# Minibinder edits against a DUF4440 domain-containing protein

The target was a DUF4440 domain-containing protein from Chitinophagaceae.

Target sequence: MKNWILLLLICFAVPAFAQNSNEQQILTMLDAQVKEWNKGNIAGYMHGYWENDSLLFIGSNGPRYGYTTTLKRYQQAYPDKAHMGTLTSTITSMKQLSPEYYFIVGKWALKRSAGNVSGSYTLLLRKINDVWVIVCDHSS

Starting binder sequence: EEPSFYADFTPEQREAFEELMRRLVRRLERNGPEAIREFKEELAEHFERNPPFREWGRRLREQ

Predicted complex (target, then binder):
Amino acid sequence: MKNWILLLLICFAVPAFAQNSNEQQILTMLDAQVKEWNKGNIAGYMHGYWENDSLLFIGSNGPRYGYTTTLKRYQQAYPDKAHMGTLTSTITSMKQLSPEYYFIVGKWALKRSAGNVSGSYTLLLRKINDVWVIVCDHSS
Amino acid sequence: EEPSFYADFTPEQREAFEELMRRLVRRLERNGPEAIREFKEELAEHFERNPPFREWGRRLREQ
């Protein structure tokens, strides 16, 4: 009886607690990205992404591979805080697809004096070396 | 004026994209995260079947 109760508590609680912990780590990382963007720090914003040539980023100008390519594109498109504006992000869905993968849907908006812009995103996140990073980003 | 990727999908297109992501995850679990490049053709086919994203399929294949 005791061993059965312990096994049930461990099995039931551990998966739920792990999901909550992983979700909190992901939410913290995504929030850190927004804060870095709003400081004008594109390099800091990029720390949420997988630093790898296989990173897939699909923006309004279509798909591209690579962390370095993505970083350079952001720096070219957003050369200063006037162009970066103030980013807000609202997560609308967070689904675990496997123990090490999450699929996230959300909305983004930039408030800028030159004109507000907004859109939606999907993110595929993977736990790599105990850190959650974005491996596929589709934002439009 | 500007298409919103996920919000502009029909329910059927959303289901198809989510299934595509699940297939990608299975492949990445088997072959490692860098296998995402091997998924290129499947992703391009998905975009080509889903206006207004058809041009993205072409651009993906060009890389």

All structures and effects on binding described here were computed, and none was tested experimentally.

## Helices 1 and 2 against the target's strands

The first design carried F47→Y in binder helix 2, where the phenylalanine had rested on target I58. It was predicted to engage the target much more tightly than the starting binder and became the current lead. Y47 lay against target H138 and hydrogen-bonded to it, suggesting that the added hydroxyl supplied a polar anchor while the ring still provided packing.

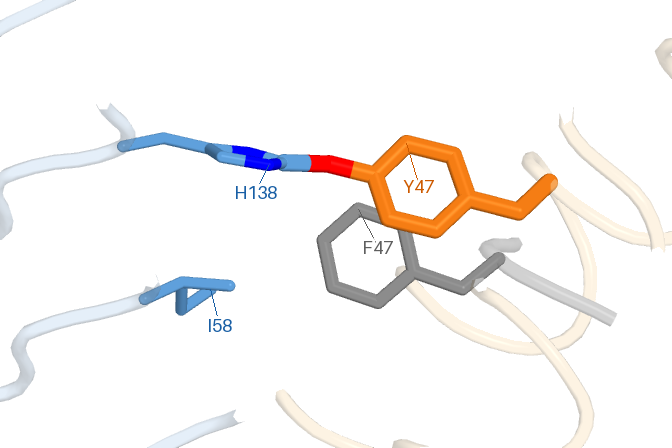
F47→Y near target I58 and H138, with the old side chain in gray, the new one in orange and target residues in blue. Throughout, dashed lines are the polar contacts of just the one model drawn; the description keeps to bonds found in a majority of the models.

The next design combined E18→S/R37→E. Binder E18 had formed a salt bridge with target K95 and touched F103, while binder R37 had contacted target S54 and Y65 and hydrogen-bonded to the D53 backbone. The pair appeared to impair modeled binding severely and was dropped. No reliable pose emerged. Losing the salt bridge or placing a negative charge near target D53 could each have been responsible.

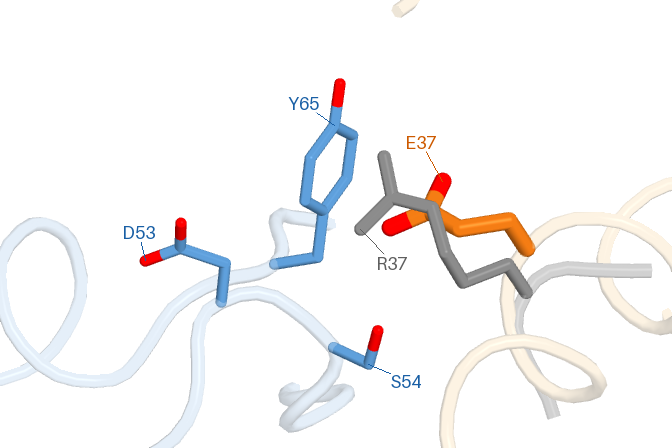
R37→E with target D53, S54 and Y65.

F17→Y/F53→Y altered a helix 1 residue that lay on target F103 and a loop residue with no stable target contact. Together the edits were a predicted improvement, and both entered the current lead. Y17 kept F103, reached target T122 and H138, and hydrogen-bonded to T122, while Y53 still made no lasting contact. The new hydrogen bond was a plausible cause, although neither edit was tested alone.

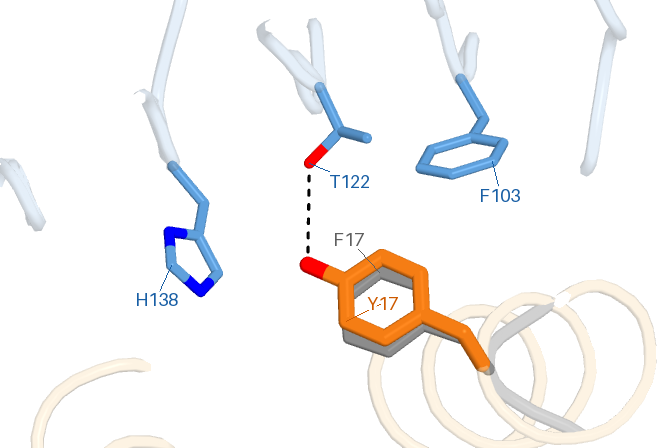
F17→Y with target F103, T122 and H138.

## The start of helix 2

I36→L replaced an isoleucine that touched target S54, L56, V135 and C136. Predicted binding improved, and the edit was carried forward. L36 retained S54 and L56 and showed a backbone hydrogen bond with target Y65, but no longer reached V135 or C136. Leucine branches farther from the backbone and favors helices, so it may have fitted more comfortably despite touching less.

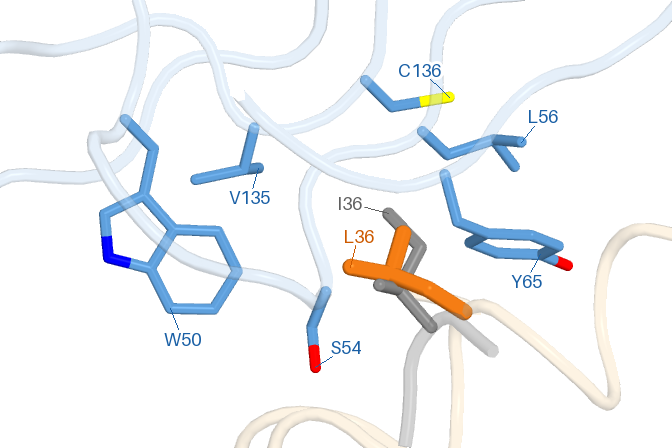
I36→L among target W50, S54, L56, Y65, V135 and C136.

L36→A then shortened this side chain over target S54 and L56. Computed affinity fell sharply, and leucine was retained. The complex could not be modeled with confidence. Alanine also favors helices, so the position probably required hydrophobic bulk as well.

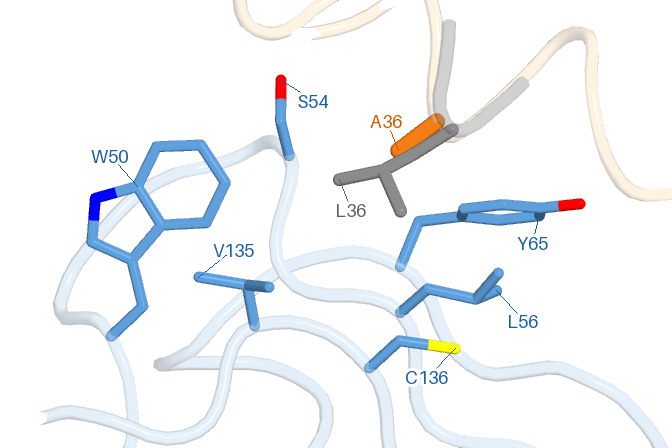
L36→A among target W50, S54, L56, Y65, V135 and C136.

P33→L changed a proline that sat against target W50. The model suggested lower affinity than before, and the edit was discarded. L33 kept W50 and extended to target Y101, R126, I128 and V135, while binder F39 lost target C136. Proline's rigidity at the start of the helix may have mattered more than the added surface.

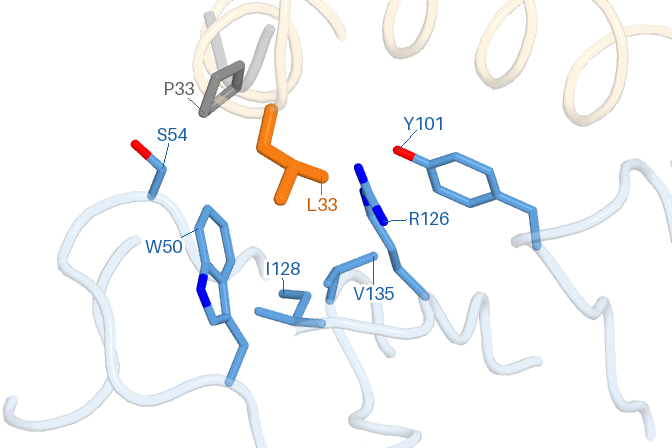
P33→L among target W50, S54, Y101, R126, I128 and V135.

## The binding face of helix 1

E18→D shortened the acidic residue paired with target K95. This design was expected to bind less tightly than the current lead and was set aside. D18 preserved the salt bridge but no longer packed against the lysine, and binder Y17 lost its contact and hydrogen bond with target T122. Glutamate's extra reach probably allowed the charges to pair without disturbing neighboring contacts.

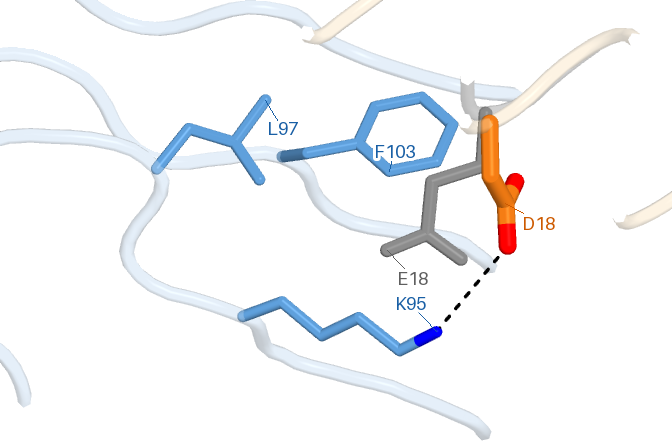
E18→D with target K95, L97 and F103.

R22→H replaced an arginine lying across target L97. The edit appeared to weaken modeled binding, so arginine stayed. H22 still touched L97, and the contacts offered no clear explanation for the loss.

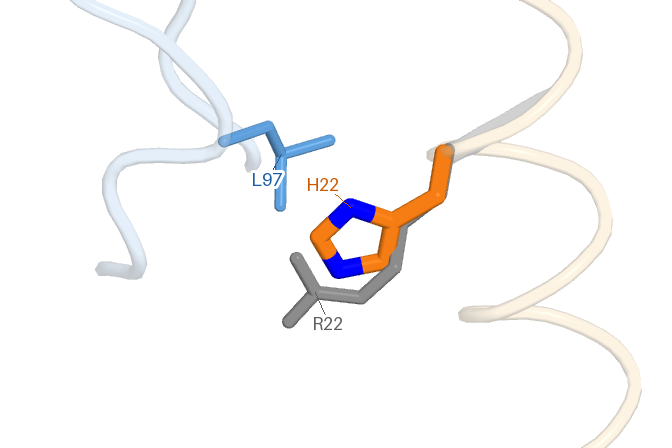
R22→H beside target L97.

V25→F enlarged a residue nestled among target L97, Y101 and L124. It was a major setback for predicted binding and was not adopted. No dependable pose was obtained, probably because a site that accommodated valine had too little room for a phenyl ring.

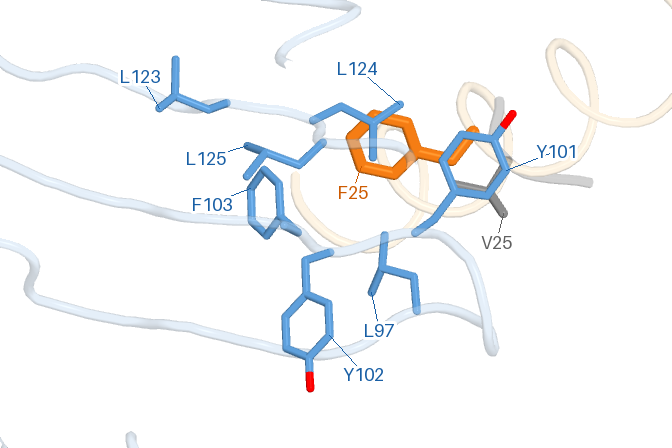
V25→F, with the variant laid onto the earlier design's pose, near target L97, Y101, Y102, F103, L123, L124 and L125.

L28→V shortened the side chain resting on target Y101. Computed binding deteriorated markedly, leaving the current lead unchanged. The binder's placement became uncertain. Valine may have fallen short of the tyrosine ring, and its branching next to the backbone is less suited to a helix.

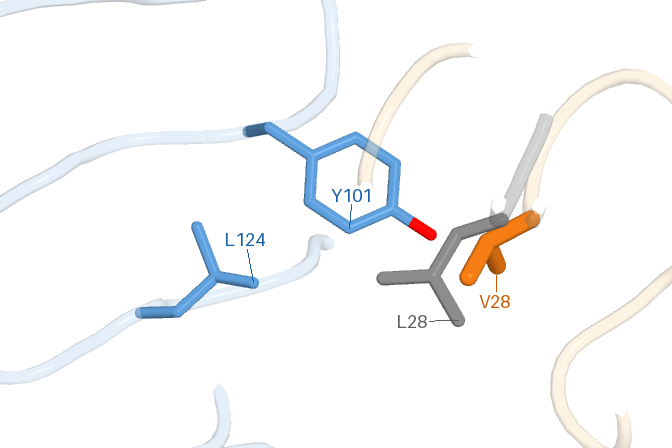
L28→V with target Y101 and L124.

## Around the turn between helices 1 and 2

E29→D/L36→I shortened a glutamate that hydrogen-bonded to target S98 and lay on Y101, and restored isoleucine over target S54 and L56. Predicted affinity dropped steeply, and neither edit was kept. D29 retained both partners, and I36 kept its packing but lacked the backbone hydrogen bond with target Y65. Binder F39 and K40 lost target C136 and P63, respectively. Isoleucine had already fared worse than leucine here, but each edit's share of this larger loss remained unresolved.

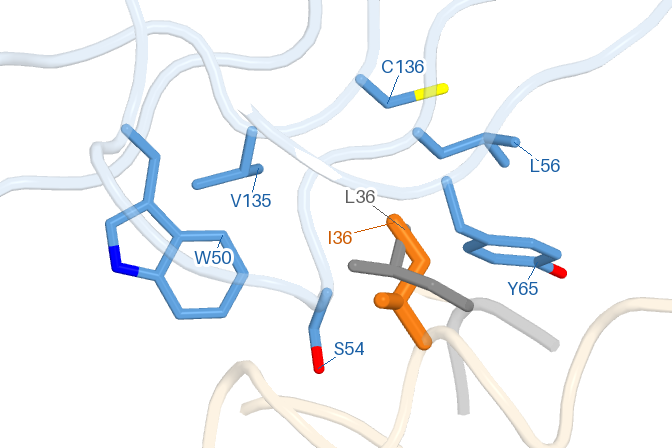
L36→I among target W50, S54, L56, Y65, V135 and C136.

E29→N placed a shorter, neutral side chain at the contact with target S98 and Y101. The model indicated far lower affinity, and glutamate was retained. N29 still touched Y101, but the hydrogen bond to S98 disappeared. A carboxylate was probably a better partner for the serine than this amide.

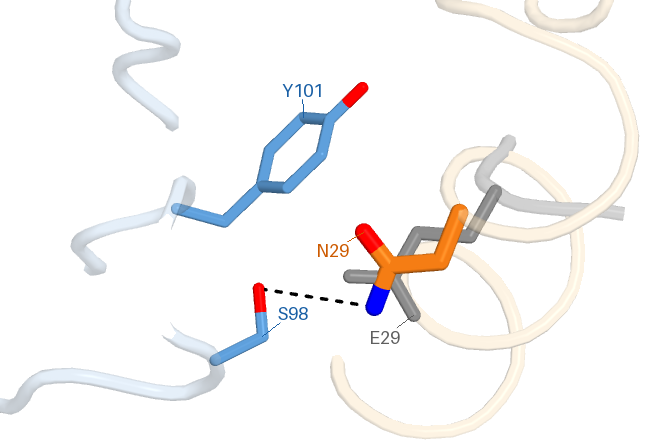
E29→N with target S98 and Y101.

Y17→F/L36→Q removed the hydroxyl bonded to target T122 and put a polar residue over target S54 and L56. This design was predicted to bind much less tightly than the current lead and was rejected. The pose moved, F17 kept only target F103, and Q36 merely grazed target W50 and S54. Both the missing hydrogen bond and the lost hydrophobic cover of L56 could have contributed.

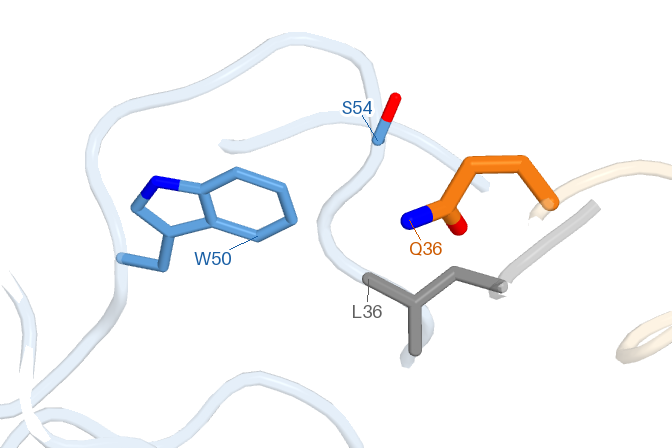
L36→Q near target W50 and S54, with the old binder laid onto the new pose.

L24→P changed a helix 1 leucine in contact with target L124. It appeared to damage modeled binding heavily and was abandoned. No convincing pose was found. Proline lacks the amide hydrogen needed within a helix, so it probably distorted helix 1 besides removing the leucine contact.

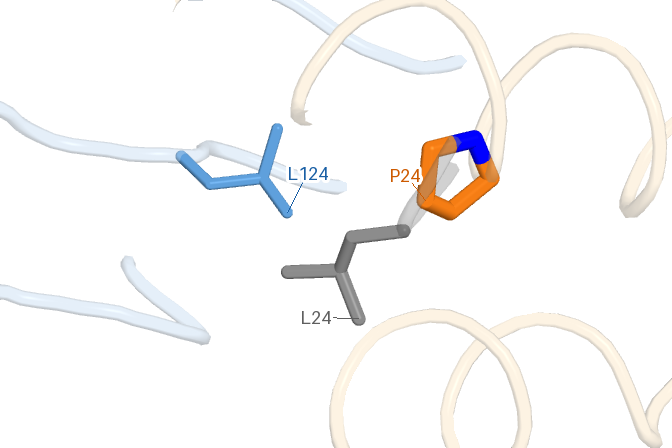
L24→P beside target L124.

E34→P altered a residue near the start of helix 2 that had no persistent target contact in the current lead. The edit was a predicted improvement and was carried forward. P34 made no stable contact either, so the interface did not explain the gain. Proline is well tolerated in a helix's first turn and may have stiffened the binder there.

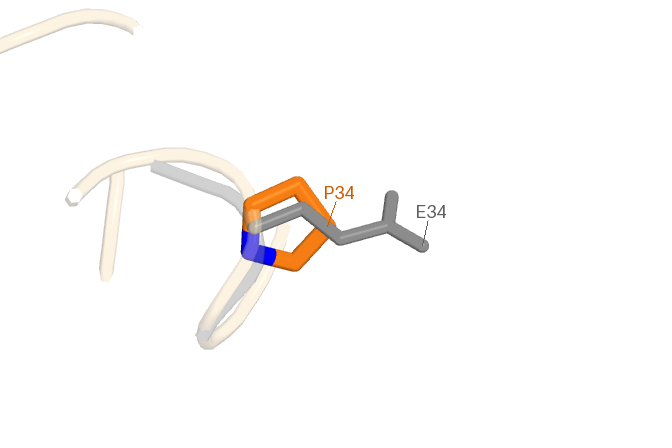
E34→P, with no target residue close enough to be drawn.

## The N-terminal loop and helix 1

F5→M/L24→I replaced a loop phenylalanine that lay against target S120, Y121, T122, H138, S139 and S140, together with the leucine on target L124. Computed binding deteriorated greatly, and the current lead stood. The binder shifted, M5 touched only H138, and I24 had no steady partner. Binder Y17 also lost its hydrogen bond to target T122. A flat ring may have suited these strands better than a flexible chain, but the change at position 24 could equally have caused the loss.

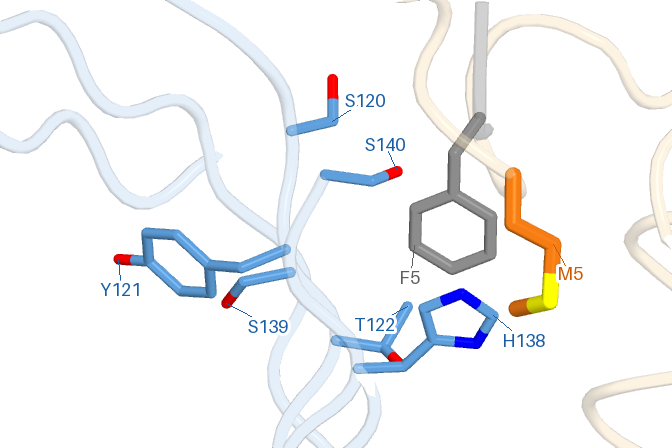
F5→M with target S120, Y121, T122, H138, S139 and S140.

## The interface as a whole

The best design carried F17→Y/E34→P/I36→L/F47→Y/F53→Y. It was predicted to bind far better than the starting binder, with a confidently modeled interface.

Final binder sequence: EEPSFYADFTPEQREAYEELMRRLVRRLERNGPPALREFKEELAEHYERNPPYREWGRRLREQ

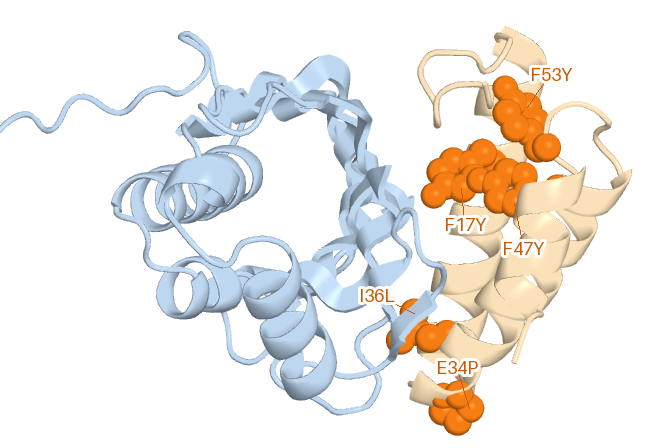
The final complex, with the target in pale blue, the binder in pale orange and side chains that differ from the start as orange spheres.

The predictions favored closely fitted hydrophobic side chains against the target's strands: a compact binder V25 among target L97, Y101 and L124, and leucines at binder positions 24, 28 and 36 on target L124, Y101 and L56, respectively. Binder F5 also covered a broad patch around target T122 and H138, although its contribution was never isolated.

The preferred polar contacts joined binder Y47 to target H138, binder E18 to target K95 and binder E29 to target S98. The bond from binder Y17 to target T122 probably helped as well. Arginine was preferred to histidine at binder position 22, and prolines suited positions 33 and 34 at the start of helix 2.

The models argued against a bulky ring at binder position 25, shorter side chains at 18, 28, 29 and 36, and proline within helix 1. Touching more of the target did not by itself improve predicted binding.